Interviewer: The starting design is a 64-residue minibinder: MKVDLNFPIQGIKILVDIYKVLVPILEDLEKKAIESGDPKLKSDIEELEDVIEFVKEKIKEKEQ

Its target is DNA polymerase III subunit gamma/tau from Enterobacteriaceae, possibly just one domain: MKRLHTLMLFLVFLFIGVSPDTNAATVNQTLKCDSKARAGQPGACPTTYELYEGDATYRAAIDKALNPVGLNGMFGEDGYMDGPDGGAYPVNINGTTWVEGGGCKAHACGWDYIVTLYNPKTHKVVGYYYNIDPGYLIWFGETGVHEFAYLVRDYVNKTN

Structure prediction before any mutation:
Amino acid sequence: MKRLHTLMLFLVFLFIGVSPDTNAATVNQTLKCDSKARAGQPGACPTTYELYEGDATYRAAIDKALNPVGLNGMFGEDGYMDGPDGGAYPVNINGTTWVEGGGCKAHACGWDYIVTLYNPKTHKVVGYYYNIDPGYLIWFGETGVHEFAYLVRDYVNKTN
Amino acid sequence: MKVDLNFPIQGIKILVDIYKVLVPILEDLEKKAIESGDPKLKSDIEELEDVIEFVKEKIKEKEQ
Repeated sequence: MKRLHTLMLFLVFLFIGVSPDTNAATVNQTLKCDSKARAGQPGACPTTYELYEGDATYRAAIDKALNPVGLNGMFGEDGYMDGPDGGAYPVNINGTTWVEGGGCKAHACGWDYIVTLYNPKTHKVVGYYYNIDPGYLIWFGETGVHEFAYLVRDYVNKTN
Repeated sequence: MKVDLNFPIQGIKILVDIYKVLVPILEDLEKKAIESGDPKLKSDIEELEDVIEFVKEKIKEKEQ
């Protein structure tokens, strides 16, 4: 007679019902994050993947910028950028705050990667995708001269 | 001023292609600065000049 499975289901339900409090990552969290905090701790900078999954406004802005240039499917479930994620973090470019994020292909982070800048006030996204094979650079978005110069310097520094 | 970044750059000489994009942008901005007299464009021009020189130096390094 097997009556223990009913009790075990009840006990599993009780432990599942006392879960740690976890919240979806947001751009507001990123704007105030502590780059010294360990991943997963309160105040830590979310990864770009976590931000894409957790912040619908951010996700929609990324998709709006990437889809017209054929870069859909970079992030999210089964996304192409499946390598280590160094985090999403705020940067100031000539007085404007952007959220810098991106990703890379596993085992090819120096040769197949994407860099994004998201404006939390306008919801605009700008950035670039680099792939050494077939050897091209795709720029996306509309921005000012200082942001374009920032991205050019970022590319040059990463490849040299 | 706004710079439209929706263009694919494909090829083997990516730094040269970046340079070819930057130079016309600077030339257009210099023309607008003369025509408008807008002093805010001076900061934009200086930034473009600096990044163009930075790219040129990197091209020289790779040609060796």

How does the binder sit?

Designer: Its two strands pair with the backbone of target Thr143 and Leu137. Its first helix covers target Trp139, Phe148 and Tyr155, while its second follows the target helix from Val145 to Val156. All structures and outcomes here come from computation rather than measurement.

Interviewer: What does changing the binder's leucine 29 to proline do?

Designer: Leu29, in the first helix, grazes target Val145. The mutant scores below the start. Proline holds no lasting contact and probably disturbs the helix.

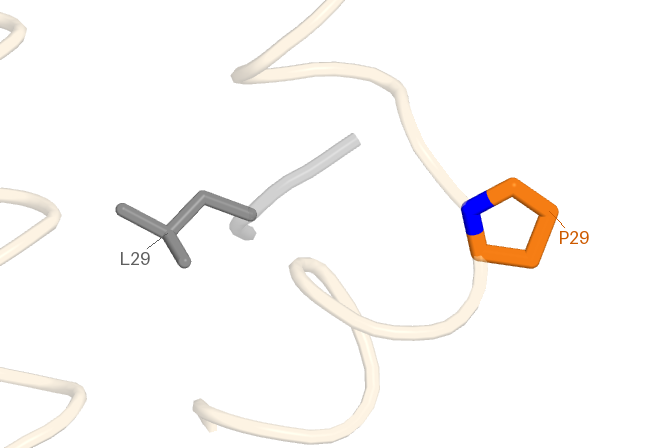
Leucine 29 to proline, with the old side chain gray and the new orange; target residues, otherwise blue, are too distant to appear. Only one of the repeated predictions is pictured each time, with dashes for its possible hydrogen bonds; the description keeps to bonds found in a majority of the models.

Interviewer: And aspartate 44 to leucine?

Designer: Asp44, in the second helix, rests on target Val145 and hydrogen-bonds to His146. Predicted affinity decreases sharply, and no reliable pose emerges. Leucine's side chain cannot make that bond, a likely cause.

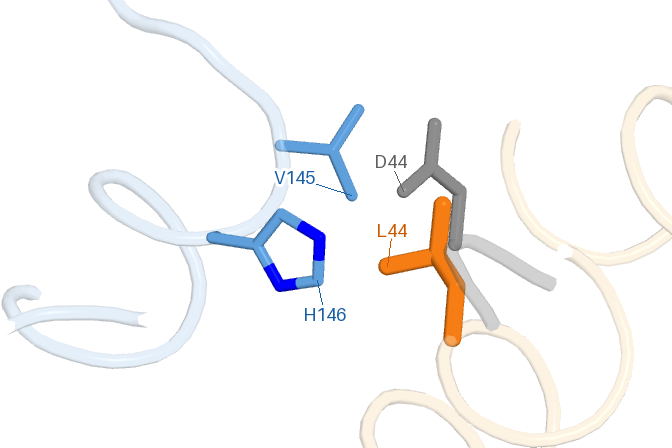
Aspartate 44 to leucine, beside target Val145 and His146.

Interviewer: Glutamate 47 to asparagine?

Designer: One turn along, Glu47 touches target Val145 and Ala149, hydrogen-bonds to His146 and forms a salt bridge with Arg153. This mutant scores far below the start and cannot be placed with confidence. Shorter and neutral, asparagine presumably lacks the necessary reach and charge.

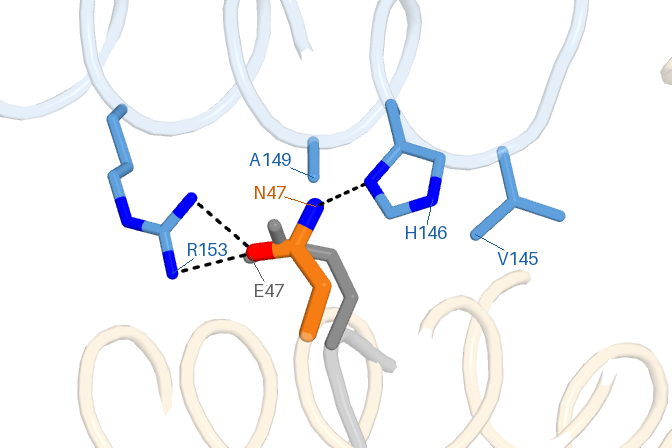
Glutamate 47 to asparagine, with target Val145, His146, Ala149 and Arg153.

Interviewer: What about isoleucine 9 to valine?

Designer: Ile9, in the second strand, pairs with the backbone of target Leu137. The edit is predicted to be tolerated, without gain, and is not kept. Val9 has no persistent contact, so the contacts leave the tie unexplained.

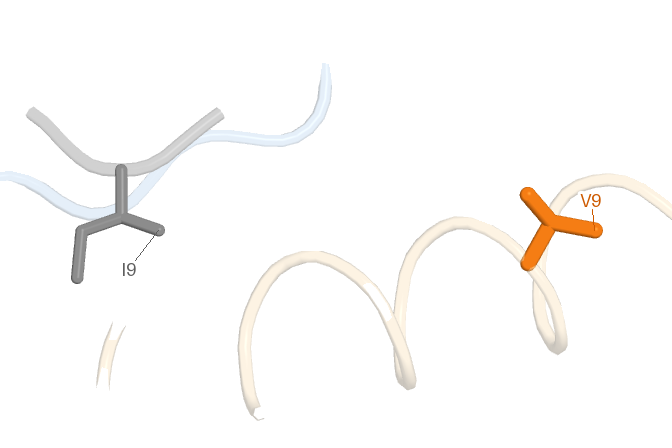
Isoleucine 9 to valine, with no target residue nearby.

Interviewer: Valine 3 to phenylalanine?

Designer: Val3, in the first strand, makes a backbone hydrogen bond with target Thr143. Predicted affinity is about unchanged, so the start remains the running best. The ring lies against target Phe148, perhaps offsetting the loss of that bond.

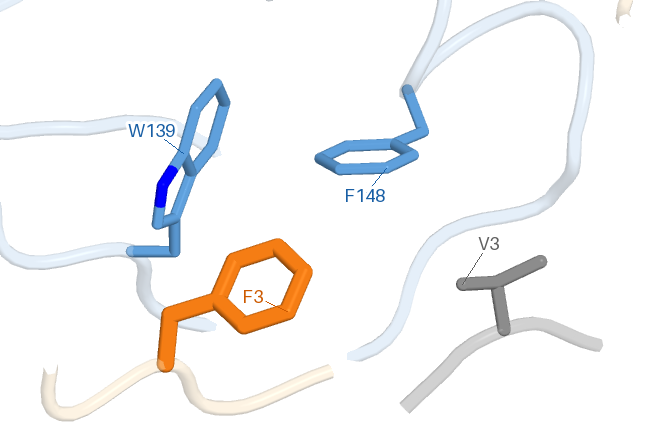
Valine 3 to phenylalanine, near target Trp139 and Phe148.

Interviewer: Proline 8 to threonine?

Designer: Pro8, in the second strand, brushes target Leu137 and Ile138. Predicted affinity increases, making this the running best. Thr8 settles against Ile138, although binder Ile14 loses target Tyr130. Threonine's branched side chain generally suits strands better than proline's ring, which may also help.

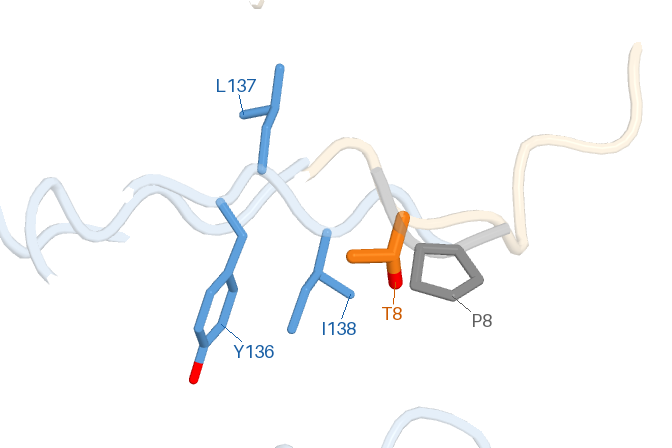
Proline 8 to threonine, alongside target Tyr136, Leu137 and Ile138.

Interviewer: How does glutamine 10 to serine fare?

Designer: Gln10, on the same strand, leans on target Tyr136. The mutant scores below the running best. Serine only skims target Gly135, and the backbone bonds from binder Val3 and Leu5 to target Thr143 and Gly141 disappear. The longer side chain may steady this whole stretch.

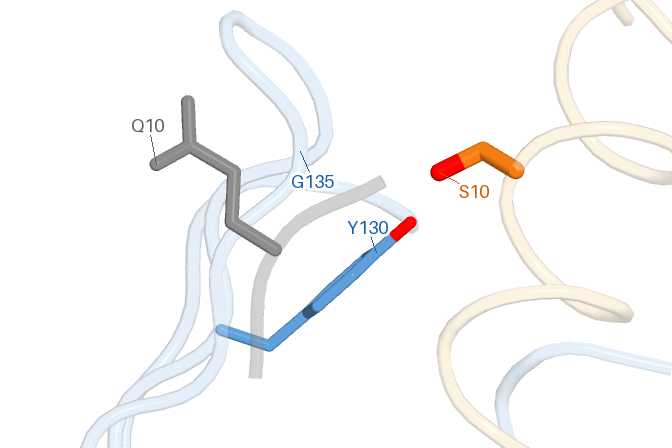
Glutamine 10 to serine, with target Tyr130 and Gly135.

Interviewer: Isoleucine 14 to asparagine?

Designer: Ile14 reaches from a loop to target Leu137 and Tyr155. Predicted affinity is lower. Asparagine scarcely meets Leu137, and binder Leu5 and Asn6 lose their bonds to target Gly141. A polar residue seems costly when it replaces hydrophobic packing.

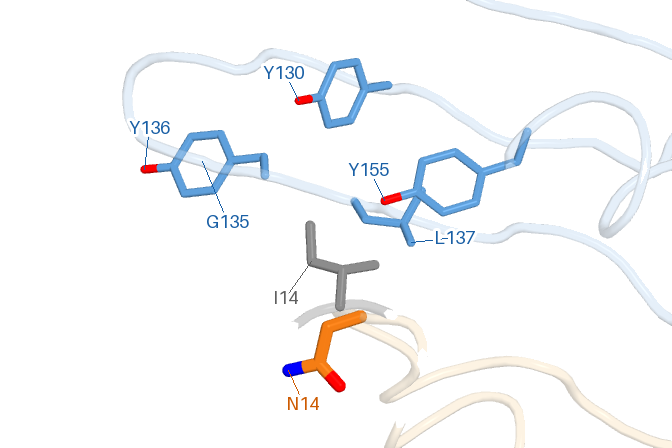
Isoleucine 14 to asparagine, near target Tyr130, Leu137 and Tyr155.

Interviewer: And phenylalanine 54 to asparagine?

Designer: Phe54, in the second helix, covers target Arg153 and Val156. The edit is predicted to be severely damaging. Asparagine hardly reaches either, and hydrogen bonds to target His146 and Asn160 vanish elsewhere. New contacts, including a salt bridge from binder Asp50 to Arg153, apparently cannot replace the ring's broad surface.

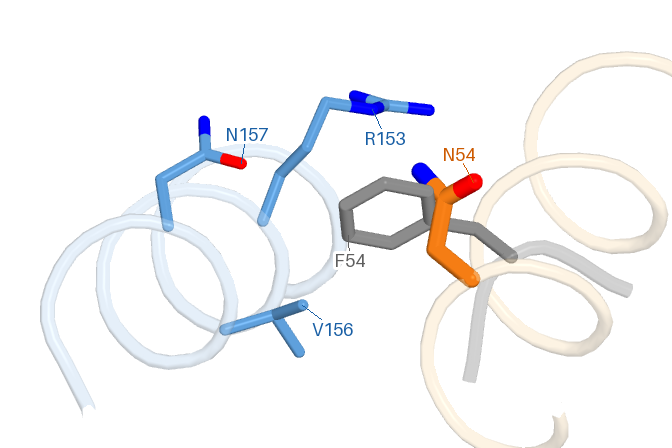
Phenylalanine 54 to asparagine, facing target Arg153, Val156 and Asn157.

Interviewer: Asparagine 6 to glutamine?

Designer: Between the strands, Asn6 touches target Phe140 and hydrogen-bonds to the Gly141 backbone. Predicted affinity decreases. Glutamine keeps neither contact, probably because its extra carbon misplaces the amide.

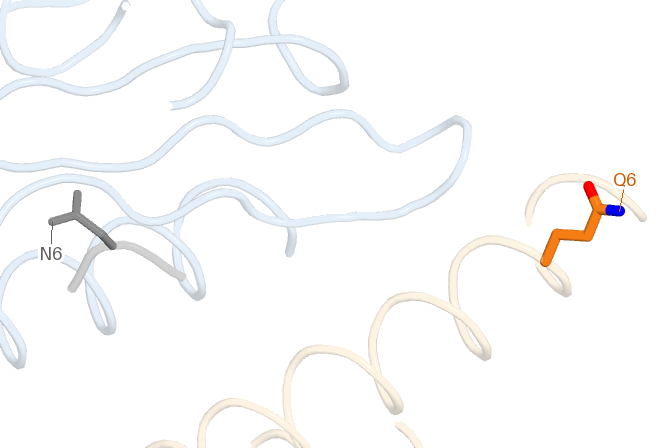
Asparagine 6 to glutamine, with no target residue in range.

Interviewer: What about isoleucine 12 to valine, proline 24 to glutamate and aspartate 28 to glutamate together?

Designer: Ile12 sits in a loop and the others in the first helix, none in steady contact with the target. The mutant scores above the running best, and all three edits carry forward. The new residues make no lasting contact either. Glutamate may stabilize the helix, but no single edit can be credited.

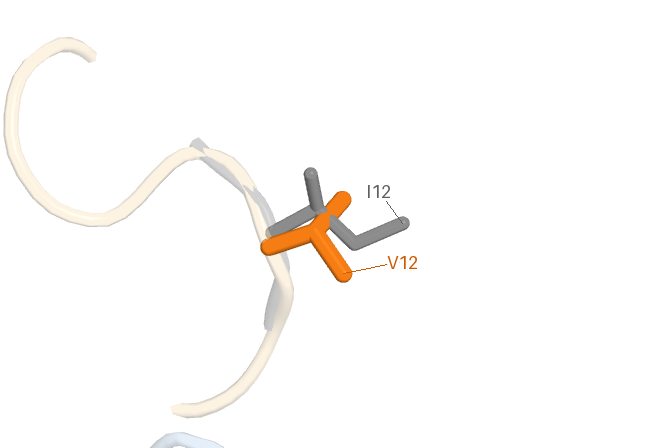
Isoleucine 12 to valine, with no target residue close by.

Interviewer: Glutamate 30 to leucine?

Designer: Glu30, in the first helix, has no regular target partner. The edit is predicted to be advantageous and joins the running best. Leu30 has no partner either, so the effect is presumably indirect. Binder Met1 and Val3 gain contact with target Val145, while binder Ile14 leaves target Leu137 and Tyr155, and binder Ile18 leaves Leu137.

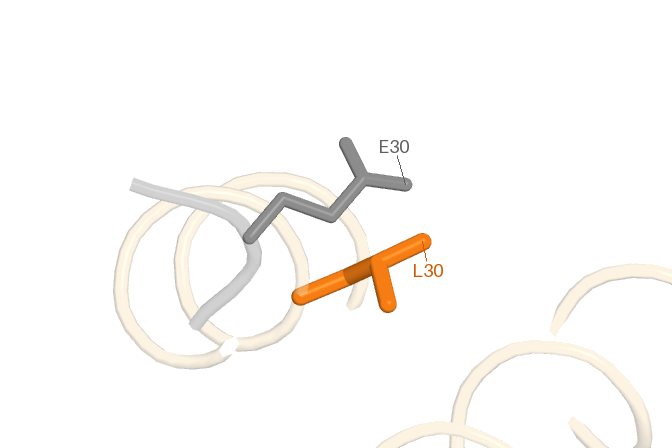
Glutamate 30 to leucine, with no target residue near enough to draw.

Interviewer: Valine 51 to aspartate with valine 55 to asparagine?

Designer: Both lie in the second helix, Val51 against target Ala149, Val152 and Arg153, and Val55 against target Val156. Predicted affinity is far lower, with no dependable pose. Burying polar groups on this largely hydrophobic patch is probably expensive, though either edit could be responsible.

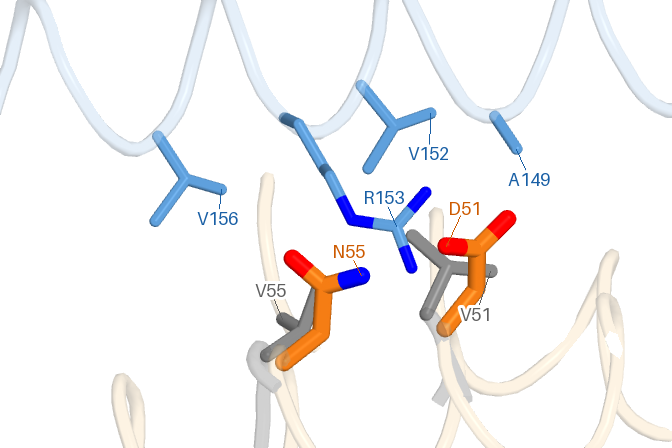
Valine 51 to aspartate and valine 55 to asparagine, overlaid on the earlier pose beside target Ala149, Val152, Arg153 and Val156.

Interviewer: Isoleucine 14 to asparagine again, now with lysine 62 to leucine?

Designer: Ile14 now has no stable target contact, and Lys62, late in the second helix, grazes target Thr159 and Asn160. The pair scores above the running best and replaces it. Asn14 stays unengaged, Leu62 brushes Asn160, and binder Leu5 gains packing against target Gly141. Asparagine may be acceptable now because position 14 has no packing left to lose, but the two effects cannot be separated.

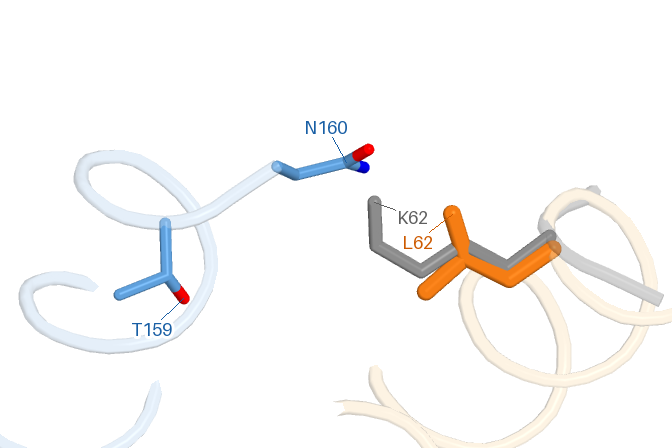
Lysine 62 to leucine, near target Thr159 and Asn160.

Interviewer: Leucine 26 to phenylalanine?

Designer: Leu26, in the first helix, meets target Phe148. The mutant scores about level with the running best and is not kept. The ring also reaches target Ala149 and Val152, but binder Val51 and Val55 lose target Val152 and Val156, respectively, so gains and losses may cancel.

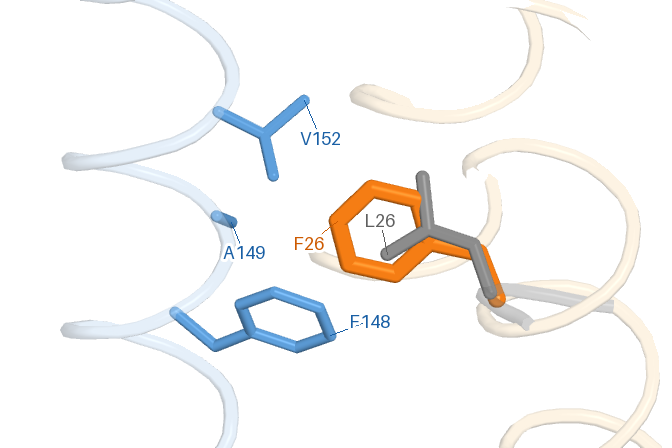
Leucine 26 to phenylalanine, with target Phe148, Ala149 and Val152.

Interviewer: And leucine 5 to tryptophan, phenylalanine 7 to tryptophan and valine 51 to tyrosine?

Designer: Leu5 in the loop and Phe7 in the second strand nestle against target Trp139 and Phe148, pairing with the backbone of Gly141 and Trp139, respectively. Binder Val51 sits on target Ala149, Val152 and Arg153. Predicted affinity decreases steeply, leaving no trustworthy pose. The larger side chains plausibly crowd the interface, though none can be singled out.

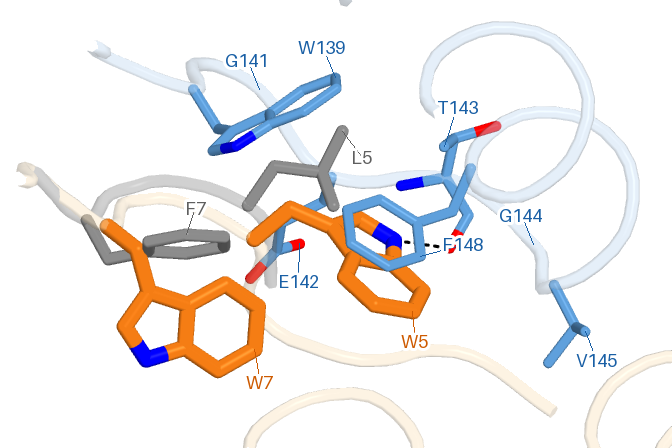
Leucine 5 to tryptophan and phenylalanine 7 to tryptophan, around target Trp139, Gly141, Thr143 and Phe148.

Interviewer: Which design is best overall?

Designer: The one combining Thr8, Val12, Asn14, Glu24, Glu28, Leu30 and Leu62, which scores far above the start and has a confidently predicted interface: MKVDLNFTIQGVKNLVDIYKVLVEILEELLKKAIESGDPKLKSDIEELEDVIEFVKEKIKELEQ

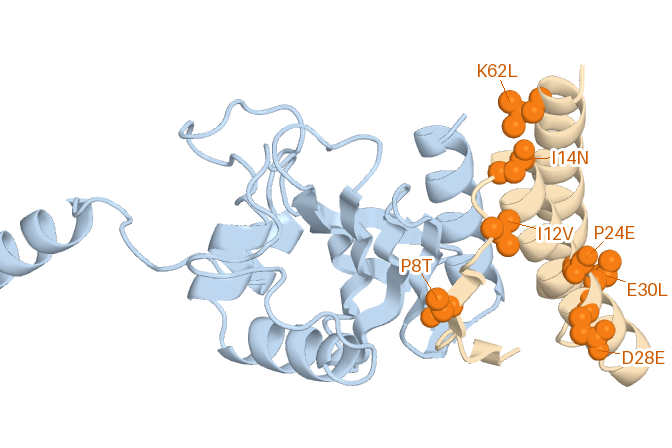
The final complex, with the target pale blue, the binder pale orange and side chains that differ from the start as orange spheres.

Interviewer: What does this target want from a binder?

Designer: The predictions favor backbone pairing along target Leu137 to Val145, through binder positions 1, 3, 5, 7 and 9, supported by asparagine at 6, strand-friendly threonine at 8 and glutamine at 10. Hydrophobic binder residues at 5, 7, 22, 25, 26 and 29 cover target Trp139 and Phe148.

On the binder's second helix, they favor acidic side chains at 44 and 47 for target His146, with 47 also reaching Arg153, plus compact hydrophobic residues at 51 and 55 and an aromatic ring at 54. They disfavor proline at 29, polar replacements for engaged hydrophobic residues, and enlarging several packed side chains at once.